# Nanobody substitutions against tetracycline repressor protein class H

Target, tetracycline repressor protein class H from Actinomycetes: MPESAPRVPESAPRRRSRASAGLPPITADKIVDAAVDLTAEHGLDGWSIRQIATRLDVWPGVVAHHVGDREAVVMAVTDRIVGRIPVPGADVPWRDWFRQLMFEGRAVLKEYPGVARRLVVVGPNVPSALATIDAGIRVLQAAGFGSRATEIYRYLLNSAFMLVAVEDDRGSFFPSARADMGRTMAAFAQDKDRPGLAAAGEQALSRSKDTAEQDLAFFRLTVERSLDGAEALLKG

Starting nanobody (VHH): QLQLVESGGGLVQAGGSMRLSCAASGSIKAFLVGWHRQAPGKQRELVAAIRLSKTTYDDSVKGRFTISRDNTKNTVYLQMNSLKVEDTAVYYCARGERRNSKPDYWGQGTQVTVSS

Here is the predicted structure of the unmutated complex.
């Protein structure tokens, strides 16, 4: 027999309950908290329902009961993390509004590898994103983008968060790739027959080894150029 | 090449205050910068961190410690108030990409000793 469980009533087994051990009942909020912590530690795709249950000292069925399957937990985690991104005020001009959102978004999303990829690939289909989406589209409408406001919102946010997703994947799955590519390109620094490879090789030899600074610099470049590109549509 | 240099440590009575500084040789504005501490015989632990507008604190120091940044001086501070004997440790400044990842750069540390 069973068990239990205990907690919301259901048919029962045998295992010592959290109440009999003096522990508070598990809640959906506690389950999502644990999953957020595991996401910070291992990335969004790096944990299992069993790992959440183990962290909380409960059966996996308890997780399913309170939250649902892995996808339901992923949506709840994503919702919680997106909700931590500061949203600029409605009176902030559109360029600054999106610059602030993109940099603050990166700062939050960098703590939780894999969430940026989910936002780009699956979309921001969580409750915490809805007010931000509405506010951003309205800021663009007020700036004169008209019927293109939704398209431009998606362009700006995906351009920025795609880079965060790439940074996450490189760190999680390909930690030597940048160094390997740098060594490959450096071999061409003196190639007289292929001056483009020679330029790439010279860049590889001369660039800073601070990969975090490289990533931030490229993110900044992308943010500012995407804002410039969007602005060009107002003129034309 | 980024260098981090801590200063401001020393001896202080319990209940007292102390301010640590971490001077960076380059810009730290958009990076995660944290203060870690290591008490004798214990593991190094993250105490406080700052990136852009966001600060975070370990529960043991919440309300007593404040992390802040001066971007014109490329310096991060840790204001420590209501100090306790258990705050005694070597305090290290570190730069990283995430709180749960190994920092890219470490300072050499500054000793803080809280006497009863």
């Amino acid at each position: 027999m069973p068990e239990s469980a205990p907690r919301v009533p259901e048919s029962a087994p045998r295992r010592r309950s959290r109440a009999s051990a003096g522990l508070p009942p598990i809640t959906a909020d506690k389950i999502v908290d644990a999953a957020v912590d595991l996401t910070a530690e291992h990335g969004l795709d790096g944990w299992s329902i069993r790992q959440i249950a183990t962290r909380l000292d409960v059966w996996p069925g308890v997780v399913a009961h309170h939250v649902g399957d892995r996808e339901a937990v992923v949506m709840a985690v994503t919702d919680r993390i997106v909700g931590r991104i500061p949203v600029p005020g409605a009176d902030v001009p559109w360029r600054d509004w999106f610059r602030q959102l993109m940099f603050e978004g990166r700062a939050v999303l960098k703590e939780y590898p894999g969430v940026a990829r989910r936002l780009v690939v699956v979309g921001p289909n969580v409750p915490s994103a809805l007010a931000t989406i509405d506010a951003g589209i309205r800021v663009l409408q007020a700036a004169g983008f008209g019927s293109r406001a939704t398209e431009i919102y998606r362009y700006l946010l995906n351009s920025a968060f795609m880079l965060v997703a790439v940074e996450d994947d490189r760190g999680s799955f390909f930690p030597s790739a940048r160094a390997d590519m740098g060594r490959t390109m450096a071999a061409f620094a003196q190639d007289k027959d292929r001056p483009g490879l020679a330029a790439a090789g010279e860049q590889a030899l001369s660039r800073s080894k601070d990969t975090a600074e490289q990533d931030l610099a490229f993110f900044r470049l992308t943010v500012e150029r995407s804002l410039d590109g969007a602005e060009a549509l107002l003129k034309g | 090449q980024l260098q981090l240099v801590e200063s401001g440590g020393g001896l202080v009575q319990a209940g007292g205050s102390m301010r640590l500084s971490c001077a960076a040789s380059g810009s730290i504005k958009a990076f995660l910068v944290g203060w870690h501490r290591q008490a004798p015989g214990k593991q190094r632990e993250l105490v406080a961190a700052i990136r852009l507008s966001k600060t975070t604190y370990d529960d043991s120091v919440k309300g007593r410690f404040t992390i802040s940044r001066d971007n014109t001086k490329n310096t991060v501070y840790l204001q420590m108030n209501s100090l306790k004997v258990e705050d005694t440790a070597v305090y290290y400044c570190a730069r990283g990409e995430r709180r749960n990842s190994k920092p890219d750069y470490w300072g050499q540390g500054t000793q803080v000793t809280v006497s009863s």

The site is largely helical and rich in acidic side chains. In the starting design, the binder's CDR1 rests on target A212, E213 and L216, and CDR2 meets target A107 and E111. CDR3 spans target A40, K110, E111, P113 and D210.

Structures here are computed, and every effect on binding comes from calculation rather than experiment. Numbering is sequential along each chain and follows no antibody scheme. Every substitution is made in the binder, on the best design so far, called the parent.

## Trial 1: E97F/N100K

In CDR3, E97 forms a salt bridge with target K110 and touches A212, close to the target's acidic E167 and D215. Binder N100 rests against target A40. The E97F/N100K variant is predicted to lose much of its affinity.

No reliable binding pose emerges. Losing the salt bridge is a plausible cause, although the effect of N100K cannot be separated out. The starting design remains the parent.

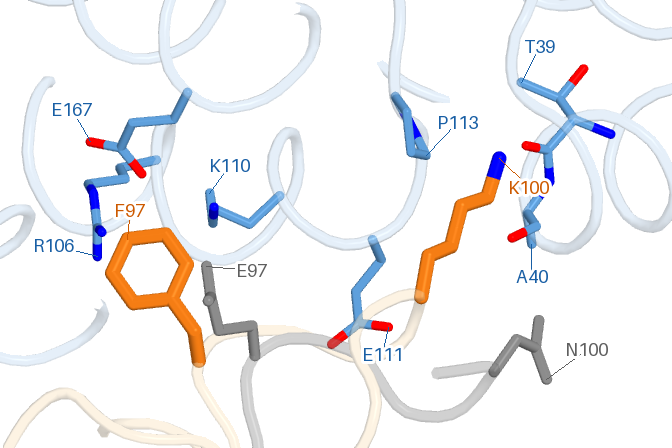
E97F/N100K overlaid on the parent's pose, with old side chains gray, new ones orange and target residues, including A40, K110 and E167, blue. These views use one predicted model apiece and draw its polar contacts as dashes; the text goes by what most predictions agree on, which may be fewer bonds.

## Trial 2: L32Y/L52F

L32 in CDR1 grazes target E111, and L52 in CDR2 lightly brushes target F103, E104 and A107. The computed change in binding is a large decrease.

The variant cannot be placed with confidence. The aromatic rings may be too bulky here, but the leucines' faint contacts do not explain the loss. Neither substitution is kept.

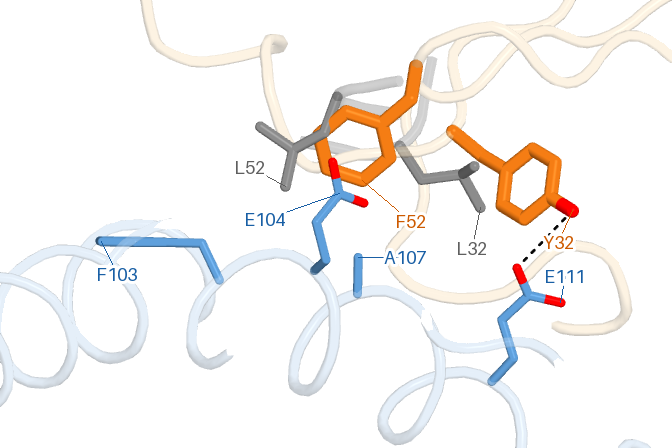
L32Y/L52F beside target F103, E104, A107 and E111.

## Trial 3: L52V/E97R

This trial shortens L52, at the fringe of target F103, E104 and A107, and reverses the charge of E97, the partner of target K110. Predicted affinity is sharply reduced.

The pose is uncertain. Arginine probably turns the attraction to target K110 into repulsion, though the valine may also contribute. The parent stands.

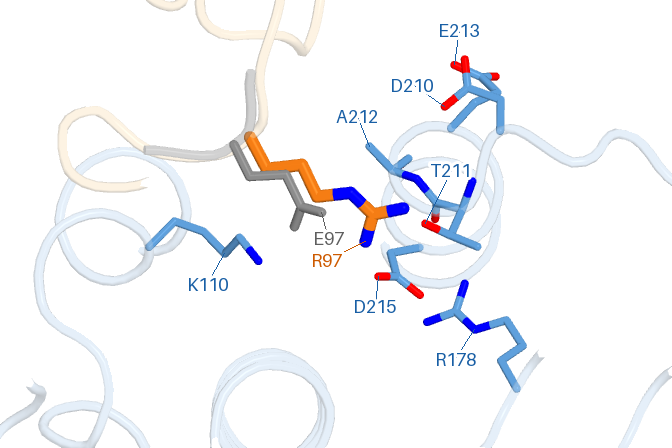
E97R overlaid on the parent's pose near target K110, A212 and D215.

## Trial 4: S53T/N100F

S53 in CDR2 only just reaches target E104, while N100 in CDR3 lies against target A40. The predicted effect of S53T/N100F is stronger binding.

F100 packs against both A40 and E41 of the target. T53 makes no lasting contact, and binder R98 stops packing against target K110. The ring's broader contact is the likelier source of the gain, though it is not tested alone. This variant becomes the parent.

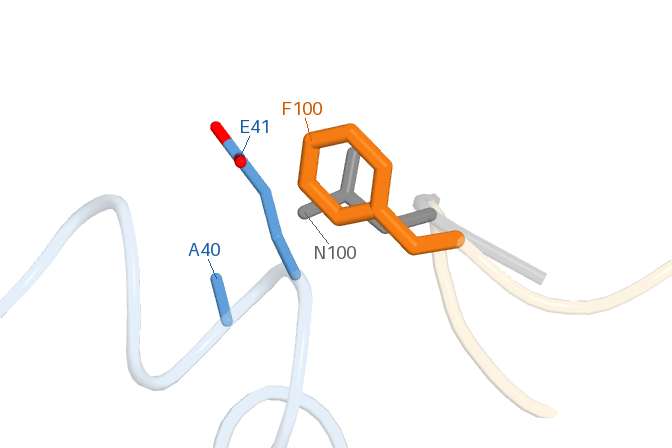
N100F beside target A40 and E41.

## Trial 5: R95N/Y105K

Both CDR3 residues hold target D210, R95 by a salt bridge and Y105 by a hydrogen bond and packing. In the modelled complex, R95N/Y105K is a strongly affinity-reducing change.

No dependable pose is found. A lysine could in principle pair with target D210, but it apparently cannot replace the arginine and tyrosine together. The parent is retained.

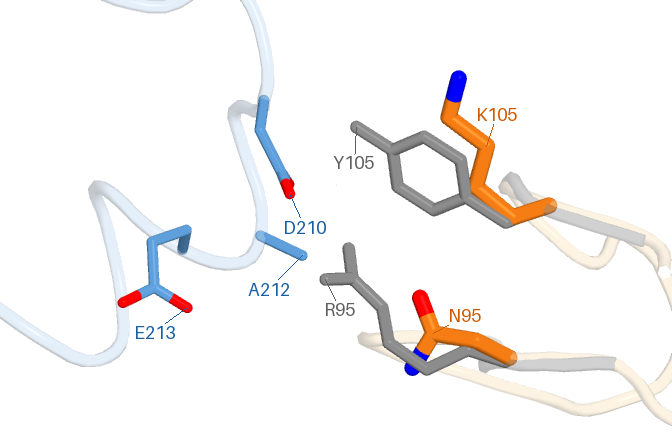
R95N/Y105K overlaid on the parent's pose near target D210, A212 and E213.

## Trial 6: R51Q/E97Y

R51 in CDR2 touches target A107 and forms a salt bridge with target E111, while binder E97 pairs with target K110. Computed binding shows a large decrease.

The binder's placement is unresolved. Both replacements are neutral, so the likely cost is lost charge pairing with these adjacent target residues, in unknown shares. Both are dropped.

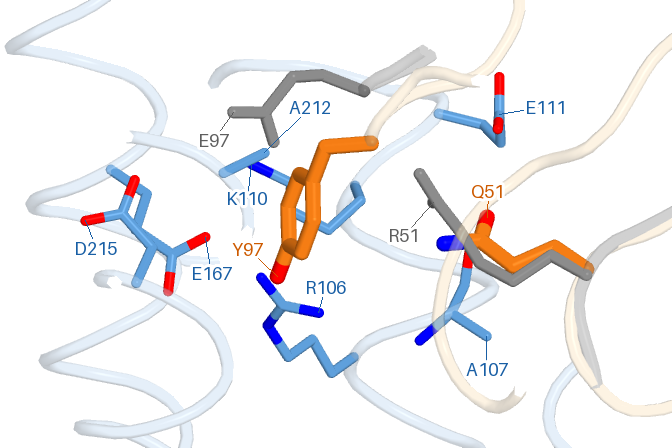
R51Q/E97Y overlaid on the parent's pose near target A107, K110 and E111.

## Trial 7: R95Y/R98K

R95 pairs with target D210. R98, also in CDR3, hydrogen-bonds to the backbone of target A40 and lies against target E111 and P113. Affinity after R95Y/R98K is predicted to be much reduced.

There is no trustworthy pose to inspect. Tyrosine lacks the charge for a salt bridge, and lysine has less reach and fewer hydrogen-bond donors than arginine, so either could be responsible. The parent is unchanged.

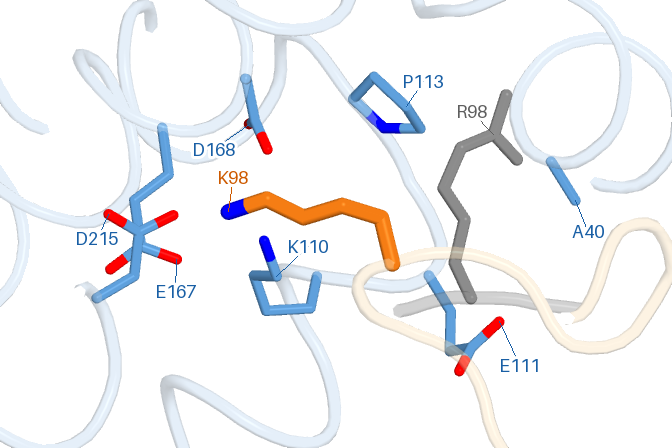
R98K overlaid on the parent's pose near target A40, E111 and P113.

## Trial 8: F31E/E97R

F31 in CDR1 lies across target A212, E213 and L216, and binder E97 bridges to target K110. The expected effect of F31E/E97R is far weaker binding.

The variant finds no clear pose. Glutamate would replace a nonpolar ring with a negative charge beside target E213, probably compounding the charge reversal at binder position 97. Neither is carried forward.

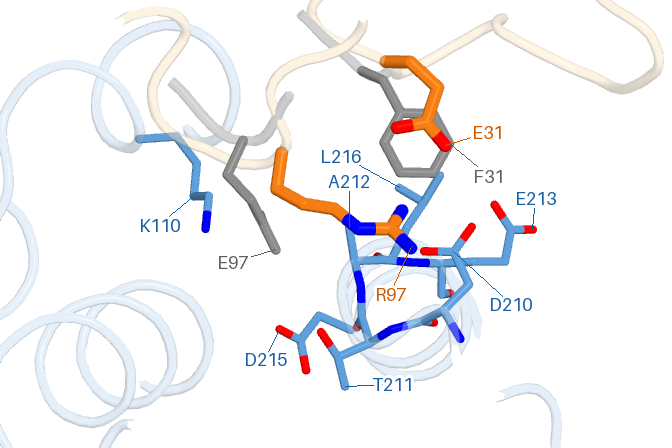
F31E/E97R overlaid on the parent's pose near target K110, A212, E213 and L216.

## Trial 9: T53H/T56Y

Neither of these CDR2 threonines touches the target consistently. T53H/T56Y is predicted to be an affinity-enhancing change.

H53 hydrogen-bonds to target E104, and Y56 packs against target E111, which also gains a salt bridge from binder R99. The larger side chains seem to span gaps that threonine cannot, although their contributions are not separated. This variant is the new parent.

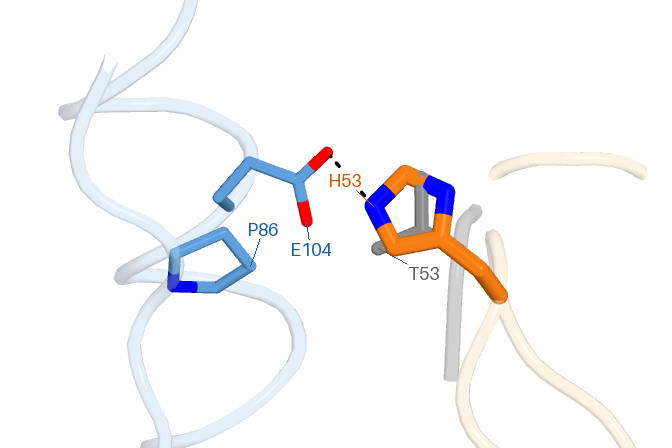
T53H beside target P86 and E104.

## Trial 10: Y56F/Y105N

Y56 rests on target E111, and Y105 both packs against and hydrogen-bonds to target D210. The modelled change in binding is a steep decrease.

Neither F56 nor N105 keeps a stable contact. Phenylalanine lacks the hydroxyl, and asparagine is probably too short to reach target D210; either loss could matter. The parent keeps both tyrosines.

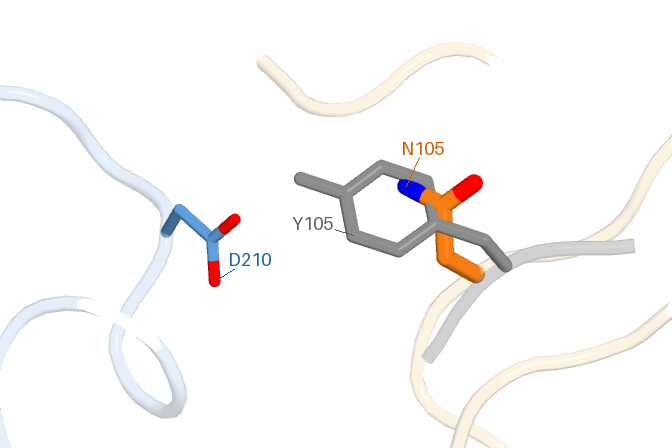
Y105N beside target D210.

## Trial 11: H53Y/R95L

H53 has a hydrogen bond to target E104, and R95 a salt bridge to target D210. Predicted affinity after H53Y/R95L is greatly reduced.

The complex is too uncertain to show new contacts. Every variant lacking R95 fares badly, which points to its salt bridge, but each carries a second substitution. Here the bulkier tyrosine may also fit poorly. The parent stays.

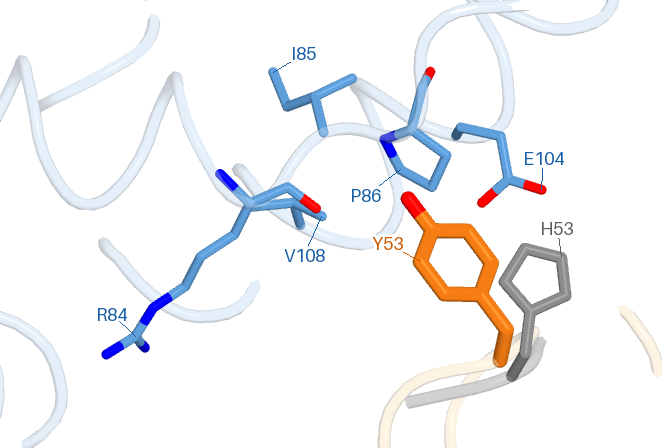
H53Y overlaid on the parent's pose near target P86, E104 and V108.

## Trial 12: L32I/R98K

L32 skims target E111, while R98 bonds to the backbone of target A40 and contacts target E111 and P113. Binding is expected to become much weaker.

No convincing pose results. R98K is shared with trial 7, suggesting that positive charge alone is insufficient there, although isoleucine's branching could also disturb CDR1. Both are discarded.

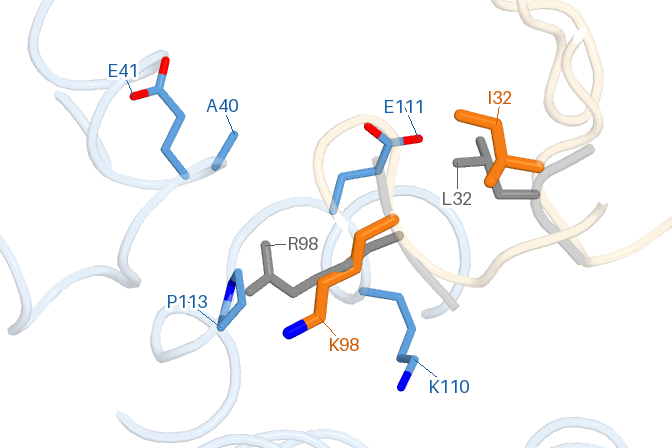
L32I/R98K beside target A40, E111 and P113.

## Trial 13: L52M/H53S

In the current parent, L52 packs against target E104 and A107, and H53 hydrogen-bonds to target E104. The L52M/H53S variant is computed to have enhanced affinity.

M52 keeps the leucine's contacts and adds target F103, while S53 preserves the hydrogen bond. Binder K54 gains packing against target P86 and V108. A flexible methionine beside a small serine may let CDR2 settle more closely. Both are carried forward.

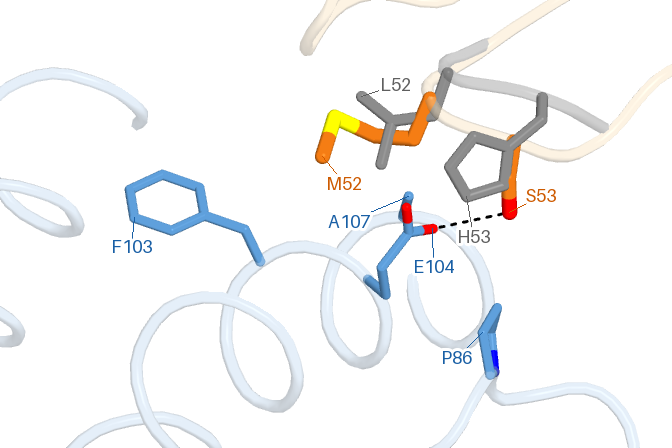
L52M/H53S beside target P86, F103, E104 and A107.

## Trial 14: S53D/E97D

S53 hydrogen-bonds to target E104, and E97 pairs with target K110. The predicted change in binding is a large decrease.

The pose is poorly defined. D53 would face the like-charged target E104, while D97 keeps its charge but may fall short of target K110. Neither is adopted.

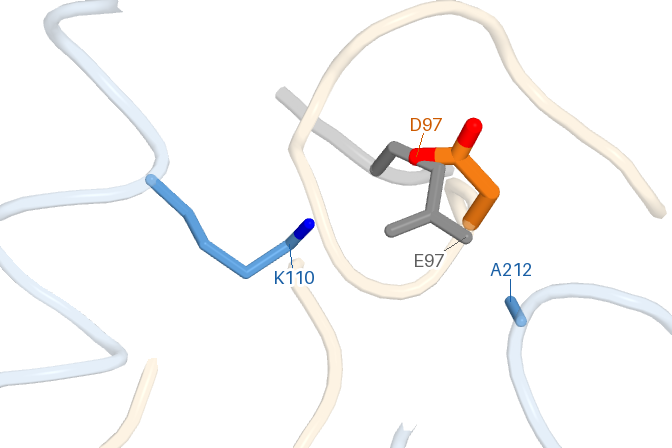
E97D overlaid on the parent's pose near target K110 and A212.

## Final design and target preferences

The best design overall comes from trial 13: QLQLVESGGGLVQAGGSMRLSCAASGSIKAFLVGWHRQAPGKQRELVAAIRMSKTYYDDSVKGRFTISRDNTKNTVYLQMNSLKVEDTAVYYCARGERRFSKPDYWGQGTQVTVSS

It differs from the start by L52M/T56Y/N100F, with position 53 back at serine. Its modelled interface is confident, and its predicted binding is far better than the start's.

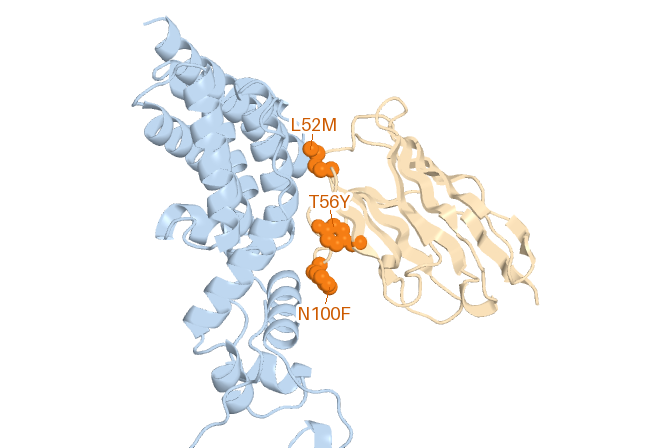
The whole final complex, with the target pale blue, the binder pale orange and side chains that differ from the start as orange spheres.

Because substitutions come in pairs, preferences at single positions are inferences. The predictions favor matched charges: binder R51 and R99 against target E111, binder R95 against target D210, and binder E97 against target K110. They also favor arginine at binder position 98 to reach the backbone of target A40, and tyrosine at 105 to hydrogen-bond to target D210.

Around this polar core, they favor nonpolar packing, with binder F31 on target A212, E213 and L216, binder F100 on target A40 and E41, and binder M52 on target F103, E104 and A107. A neutral hydrogen-bonding residue, serine or histidine, suits binder position 53, next to K54, which lies against target R84, P86 and V108. Binder Y56 is retained, though it has no clear contact in the final model.

The predictions argue against removing the salt bridges, placing acids opposite target E104 or E213, and putting aromatic rings at both binder positions 32 and 52. Even the charge-preserving R98K and E97D are best avoided, since they appear only in variants with much weaker predicted binding.